Substitutions in a nanobody against a HicB-like antitoxin

The target is a HicB-like antitoxin domain-containing protein from Bacteroidota: MTITAIIEQGEDGWLVGQLKEFPAVIDQGKTVEELKQNLLAGLQFYLEVQADLTTQEYAGRTYTQESLVA

The starting nanobody, numbered sequentially along its chain, is: QVKLEESGGGSVQAGGSLRLSCAASGHTSDRVSMGWFRQVPGKEREGVARILLSDDLAWYADSVRDRFTISQDNAKNTVYLQMNSLKLEDTAIYYCTLLQISDDSNTPFYLVWGQGTQVTVSS

Co-folded model of the target and the binder:
């Protein structure tokens, strides 16, 4: 799966970016590389929180977990 | 618009303690998650700890488990990171983050980052 940043020129030399596949993830940076790193950190937090919410639905229940590799 | 104000950073000798604070101002949704990432210059940000505020449910990276504690003060819209038994490798810029969790499909999610606070651990 490819994750895509949509990047625009912002104010005062800043770049602004948003993840196409995860629109809630928005950030800024002075360079494309800095912006990409910031977006990836934001995505990590977003996904971790979504996983926490999913796991919480199973609180007090018996379940197993298996990792998938595509 | 939600803003994050970080404080509590500084320098400490190895084995010492620091307490970071992150205060959220502005209107937040009914449910939020807050957390801390850290970054050593030239490396990627790594997750340190996070908490689901409504559930008071915390998670910690393995490298800080049993040494760091994340907590909240609902009256002040503030989370704290108590850092004990600090090690040289804990030296980093610590960034607070907040994600609003919407239960309404018409309310946008959005992610907020603090500006970072320096923690320096020396021998």
């Amino acid at each position: 799966m490819t994750i895509t940043a949509i990047i625009e020129q912002g104010e005062d030399g800043w770049l602004v970016g948003q993840l196409k596949e995860f629109p809630a993830v928005i950030d800024q940076g002075k360079t494309v590389e800095e912006l990409k790193q910031n977006l990836l950190a934001g995505l990590q937090f977003y996904l971790e929180v979504q996983a926490d919410l999913t796991t919480q639905e199973y609180a007090g229940r018996t379940y197993t977990q298996e990792s998938l590799v595509a | 618009q939600v803003k994050l104000e970080e404080s509590g950073g500084g320098s400490v000798q190895a084995g010492g303690s620091l307490r970071l604070s992150c205060a959220a101002s502005g209107h937040t949704s009914d449910r939020v998650s807050m957390g801390w990432f850290r970054q050593v210059p030239g490396k990627e940000r790594e997750g340190v700890a996070r908490i689901l505020l409504s559930d008071d449910l915390a998670w910690y990276a393995d490298s800080v488990r049993d040494r760091f504690t994340i907590s909240q003060d609902n009256a002040k819209n503030t989370v704290y990171l108590q850092m004990n038994s600090l090690k040289l490798e804990d030296t980093a810029i610590y960034y607070c983050t907040l994600l609003q969790i919407s239960d309404d499909s018409n309310t946008p999610f959005y992610l907020v980052w603090g500006q970072g606070t320096q923690v320096t651990v020396s021998s």

All structures here are computed, and each outcome reflects a predicted interface score, not a measured affinity.

1. What happens when the nanobody takes Asp55→Glu in CDR2 and Thr97→Ile in CDR3? Result: the variant is superior to the start by the score and becomes the current lead. Glu55 grazes target Gln56, as the aspartate did. Ile97 keeps the threonine's contact with target Phe45, while binder Leu111 loses its own. A fully nonpolar side chain may suit that aromatic ring better, but this step cannot separate the two substitutions.

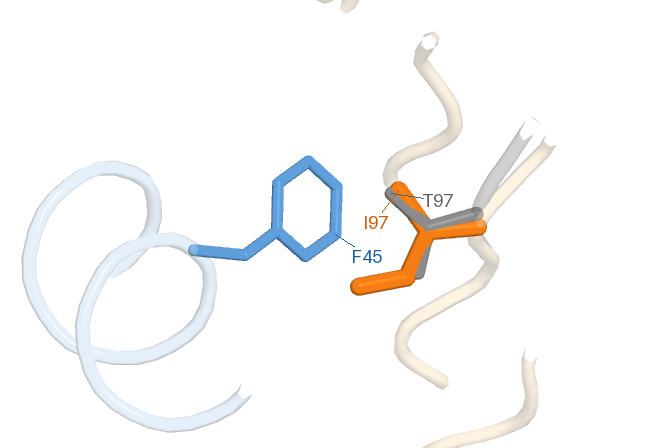
Thr97→Ile beside target Phe45, with the old side chain gray, the new one orange and target residues blue. Only one of the repeated predictions is pictured each time, with dashes for its possible hydrogen bonds; the text goes by what most predictions agree on, which may be fewer bonds.

2. How does the current lead respond to Asn106→Gly and Phe109→Tyr, both in CDR3? Result: by the score, the pair is far inferior. Asn106 has no lasting contact with the target, whereas Phe109 rests against target Ala24, Tyr46 and Gln50. The variant cannot be placed with confidence. The added hydroxyl may fit poorly there, or the glycine may loosen the loop.

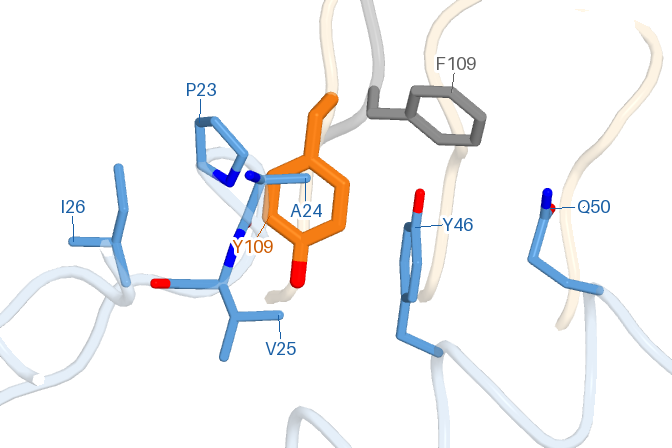
Phe109→Tyr overlaid on the earlier pose, near target Ala24, Tyr46 and Gln50.

3. What about Ser33→Phe in CDR1 with Ile97→Val in CDR3? Result: this design is inferior by the score. In the current lead, Ser33 lies against target Val49 and Ile97 against target Phe45, both on a helix; the variant's position is uncertain. A large ring could crowd the space that serine occupies, and the shorter valine could leave a gap.

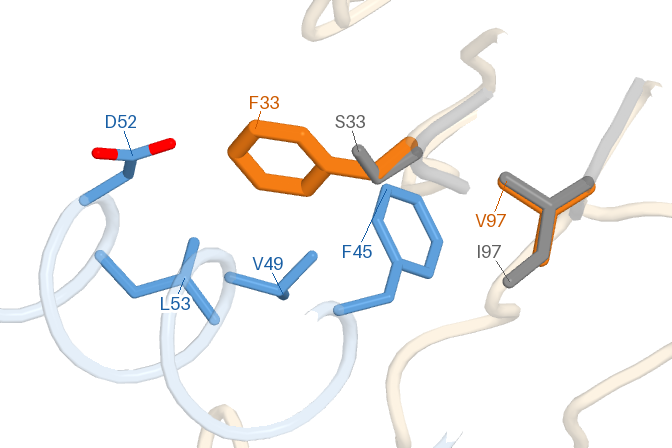
Ser33→Phe and Ile97→Val with target Phe45, Val49, Asp52 and Leu53.

4. What comes of the adjacent CDR3 substitutions Tyr110→Arg and Leu111→Tyr? Result: the score rates them far superior, and both pass into the current lead. Leu111 packs only against target Gly42. Tyr111 keeps that contact, adds target Val25 and Asp27, and hydrogen-bonds to Asp27 and the backbone of Ile26. Arg110 brushes target Ala24 and Ile26, where Tyr110 has no steady contact. Elsewhere, binder Trp59 gains target Asp52 and binder Phe109 loses Ala24. Tying CDR3 to the target's strand is a plausible source of the gain, though neither substitution is tested alone.

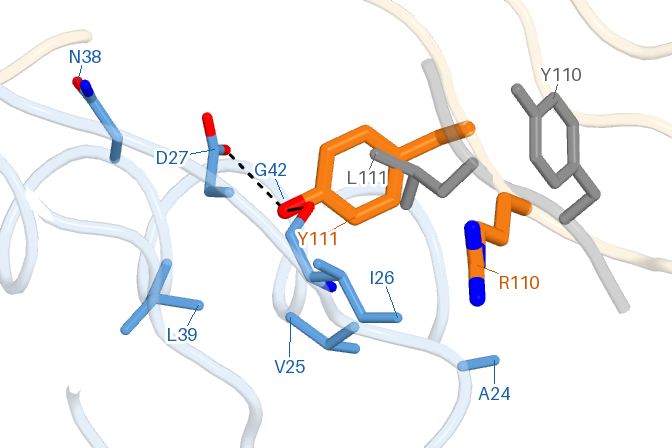
Leu111→Tyr and Tyr110→Arg near target Ala24, Val25, Ile26, Asp27 and Gly42.

5. What does Gly35→Val in CDR1 do? Result: on its own, it makes the design far inferior by the score. Gly35 makes only glancing contact with target Phe45, and with valine the model finds no reliable placement. Glycine has no side chain, so its value may lie in the room it leaves for the target's ring.

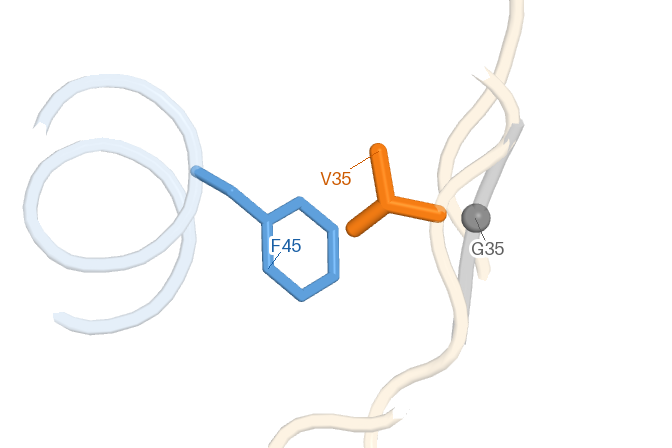
Gly35→Val overlaid on the earlier pose, beside target Phe45.

6. How do Arg31→Asp in CDR1 and Leu52→Phe in CDR2 fare? Result: the score ranks them far inferior to the current lead. Arg31 just reaches target Leu53, and binder Leu52 sits against target Asp52 and Leu53. After the change, no arrangement is convincing. The ring may be too bulky, or the new negative charge may be unwelcome near an acidic helix.

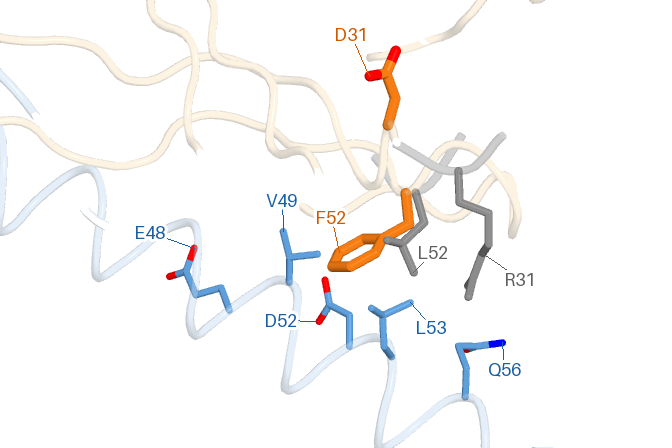
Leu52→Phe and Arg31→Asp overlaid on the earlier pose, near target Asp52, Leu53 and Gln56.

7. Where do Ile101→Arg and Tyr111→Ile, both in CDR3, take the design? Result: to a far inferior score. Ile101 covers target Val49 and Leu53, nonpolar partners that offer nothing to a charged arginine. Isoleucine at 111 has no hydroxyl to reproduce the tyrosine's polar contacts at target Ile26 and Asp27. Either change could explain why the modelled complex becomes unreliable.

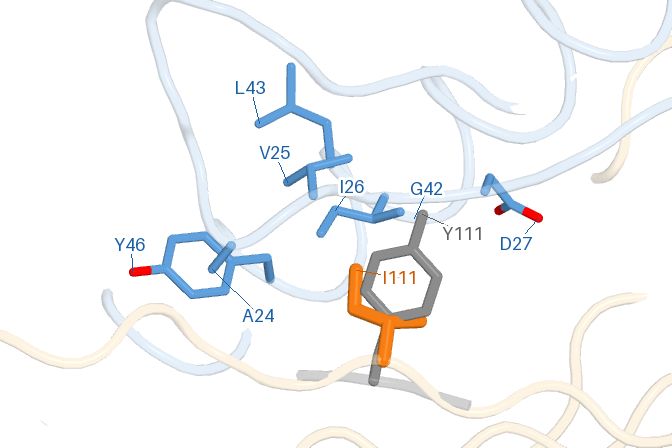
Tyr111→Ile overlaid on the earlier pose, near target Val25, Ile26, Asp27 and Gly42.

8. What is the effect of Leu99→Val in CDR3? Result: this single substitution is far inferior by the score. Leu99 nestles among target Phe45, Tyr46 and Val49, and the valine variant lacks a dependable pose. Both side chains are hydrophobic, so shape probably matters here: valine is shorter, branches nearer the backbone and may not fill the site.

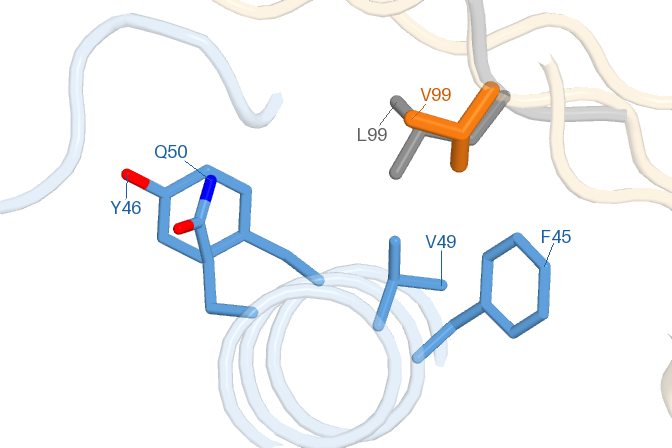
Leu99→Val among target Phe45, Tyr46, Val49 and Gln50.

9. What follows from Ile97→Thr and Arg110→Ala in CDR3? Result: a design far inferior by the score. The current lead has Ile97 on target Phe45 and Arg110 lightly against target Ala24 and Ile26; the variant has no trustworthy placement. This fits a preference for isoleucine at 97. However, the start carries threonine and still docks, so losing the arginine may also matter.

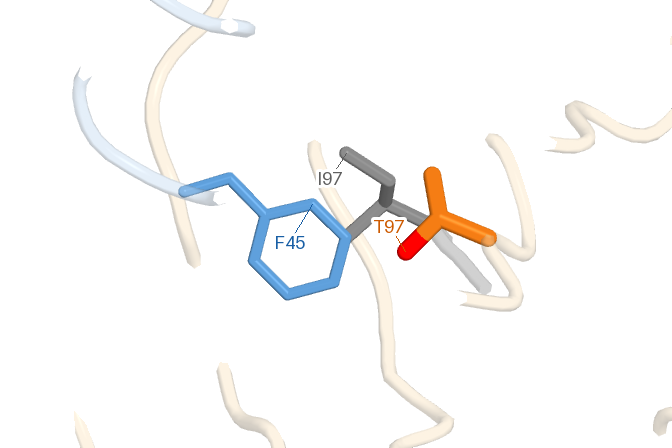
Ile97→Thr beside target Phe45.

10. How does the design take Arg50→His and Leu52→Asn in CDR2? Result: its score is far inferior. Binder Arg50 lies along target Phe45 and Glu48 and forms salt bridges with Glu48 and Asp52. His50 keeps the packing but offers just a hydrogen bond to Asp52. Asn52 merely skims target Leu53, where leucine packs against both that residue and Asp52, and binder Trp59 also loses Asp52. Weaker charge pairing and thinner nonpolar cover probably both contribute.

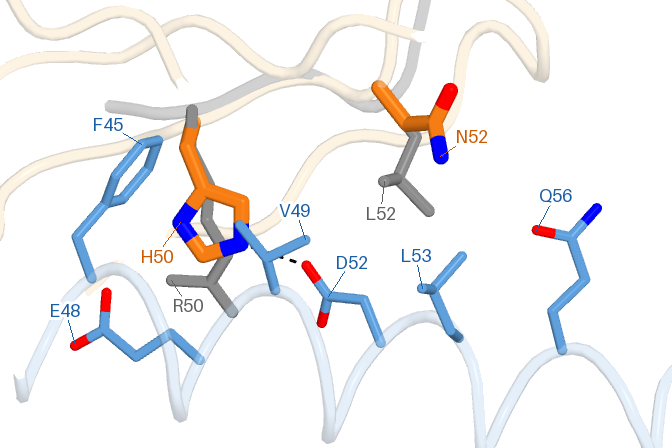
Arg50→His and Leu52→Asn with target Phe45, Glu48, Asp52 and Leu53.

11. What does Arg31→Ile in CDR1 bring? Result: the variant is superior by the score and takes over as the current lead. Arg31 grazes target Leu53, yet Ile31 has no steady contact at all. Instead, binder Val32 gains target Leu53, and binder Thr107 gains the target's loop at Pro23 and Ala24. Binder Trp59, Leu99 and Ile101 lose target Asp52, Tyr46 and Val49, respectively. The effect seems indirect, and these mixed shifts do not clearly explain it.

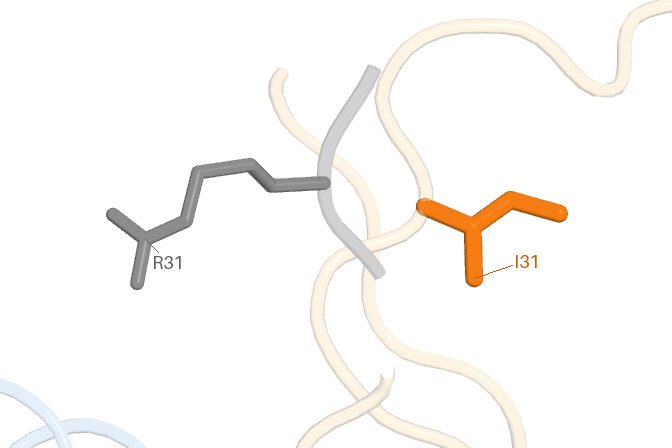
Arg31→Ile, with the old binder overlaid on the new pose and no target residue close enough to draw.

12. What happens with Ser33→Leu in CDR1 and Tyr111→Gln in CDR3? Result: the pair proves far inferior by the score, and its docking is uncertain. Leucine adds bulk where Ser33 meets target Val49. Glutamine can form hydrogen bonds, but it lacks the rigid ring that Tyr111 sets among target Val25, Asp27 and Gly42. Either could be responsible.

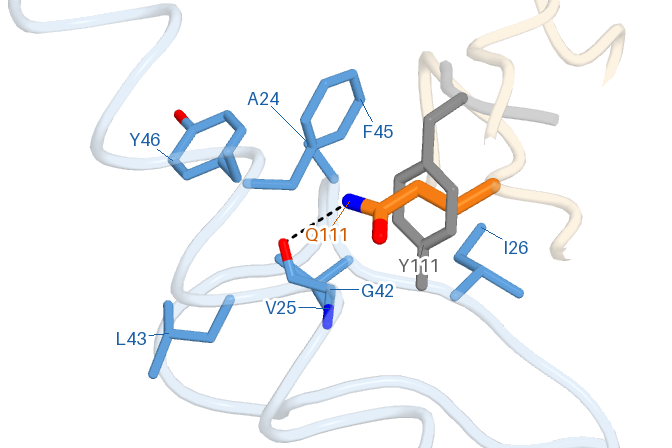
Tyr111→Gln near target Val25, Ile26, Gly42 and Tyr46.

13. How does Gly35→Leu in CDR1 compare with the current lead? Result: it is far inferior by the score. The faint contact between Gly35 and target Phe45 gives way to a complex that cannot be modelled confidently. Leucine and valine have now each been tried alone with the same outcome, suggesting that there is too little room for either shape.

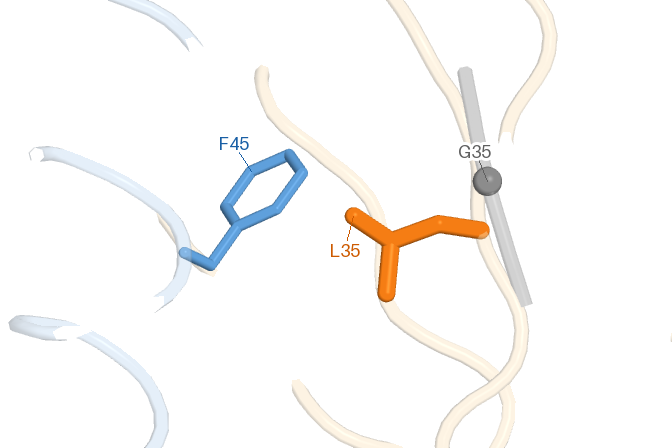
Gly35→Leu beside target Phe45.

14. What of Ser33→Met in CDR1 with Tyr111→Leu in CDR3? Result: the score marks this variant as far inferior, and no clear pose emerges. Methionine is flexible but much longer than the serine that meets target Val49. Leucine gives up the tyrosine's hydrogen bonds to target Ile26 and Asp27. Earlier designs dock with Leu111, so the methionine may well share the blame.

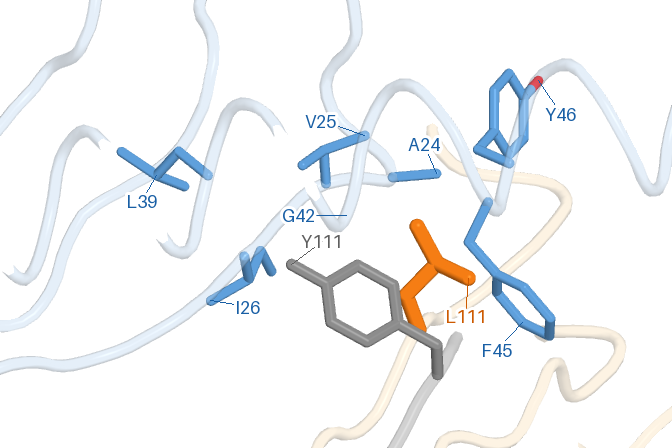
Tyr111→Leu near target Val25, Ile26, Gly42 and Tyr46.

15. What do Arg50→Gly in CDR2 and Phe109→Arg in CDR3 produce? Result: a far inferior score. Glycine removes the side chain that pairs with target Glu48 and Asp52, while arginine puts a charge where Phe109 leans on target Tyr46 and Gln50. Disturbing both patches at once may be why the nanobody has no well-defined position.

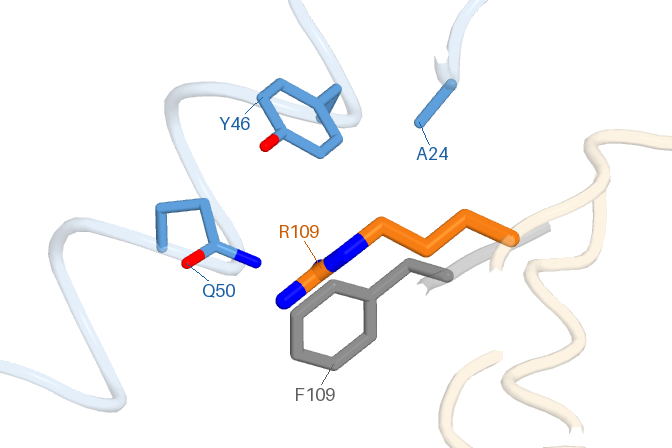
Phe109→Arg with target Ala24, Tyr46 and Gln50.

16. How do Gly35→Asp in CDR1 and Tyr111→Phe in CDR3 turn out? Result: they are far inferior by the score and leave the pose in doubt. Phenylalanine keeps the ring but drops the hydroxyl, and presumably some hydrogen bonding at target Ile26 and Asp27. Aspartate brings bulk and charge next to target Phe45. Since other replacements of Gly35 are costly alone, this step cannot show what the hydroxyl is worth.

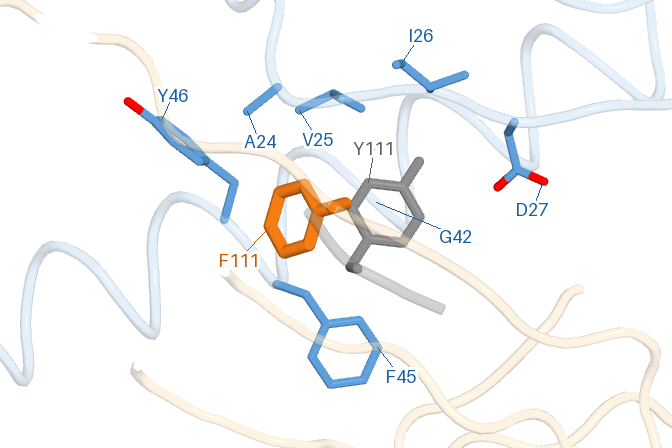
Tyr111→Phe near target Val25, Ile26, Asp27 and Gly42.

17. What is the outcome of Ser33→Thr in CDR1 and Leu98→Ala in CDR3? Result: by the score, the variant is far inferior. Thr33 keeps the serine's contact with target Val49 and adds target Phe45, which residue 98 only grazes before and after. Meanwhile binder Arg50, Leu52 and Thr107 lose target Phe45, Asp52 and Pro23, respectively. The extra methyl may nudge the helix away, or alanine may support CDR3 less well.

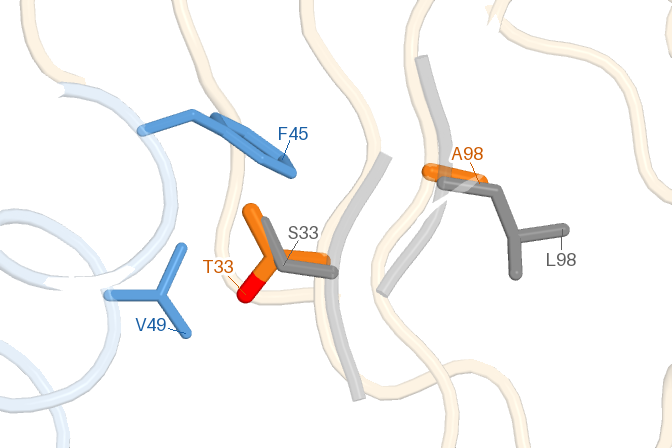
Ser33→Thr and Leu98→Ala with target Phe45 and Val49.

The best design overall comes from step 11. It carries Arg31→Ile, Asp55→Glu, Thr97→Ile, Tyr110→Arg and Leu111→Tyr, is far superior to the start by the score, and has a confidently predicted interface.

Its sequence is: QVKLEESGGGSVQAGGSLRLSCAASGHTSDIVSMGWFRQVPGKEREGVARILLSEDLAWYADSVRDRFTISQDNAKNTVYLQMNSLKLEDTAIYYCILLQISDDSNTPFRYVWGQGTQVTVSS

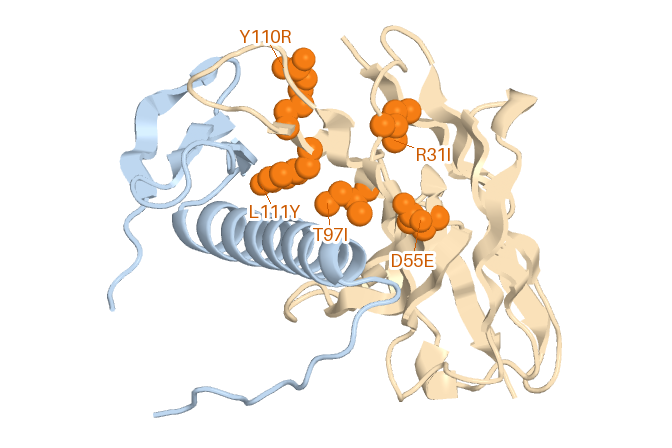
The final complex, with the target pale blue, the nanobody pale orange and the side chains that differ from the start as orange spheres.

What does this target want from a binder? The predictions favor close nonpolar packing around its helical Phe45, Tyr46 and Val49, supplied by binder Phe37, Ile97, Leu99 and Phe109. They favor small residues beside that patch: glycine at binder position 35 and, less certainly, serine at 33. Further along the helix, binder Arg50 pairs with target Glu48 and Asp52, while binder Leu52 and Val32 cover target Asp52 and Leu53. At the target's strand, the predictions favor an aromatic side chain that can also hydrogen-bond: binder Tyr111, introduced together with Arg110, engages target Ile26 and Asp27, and framework Trp113 also bonds to Asp27. Isoleucine is favored over arginine at binder position 31, apparently indirectly.

The clearest things to avoid, by the predictions, are adding a side chain at binder position 35 and shortening Leu99 to valine. Enlarging Ser33 or replacing Arg50, Leu52, Phe109 or Tyr111 also looks unfavorable, although that evidence comes only from paired substitutions.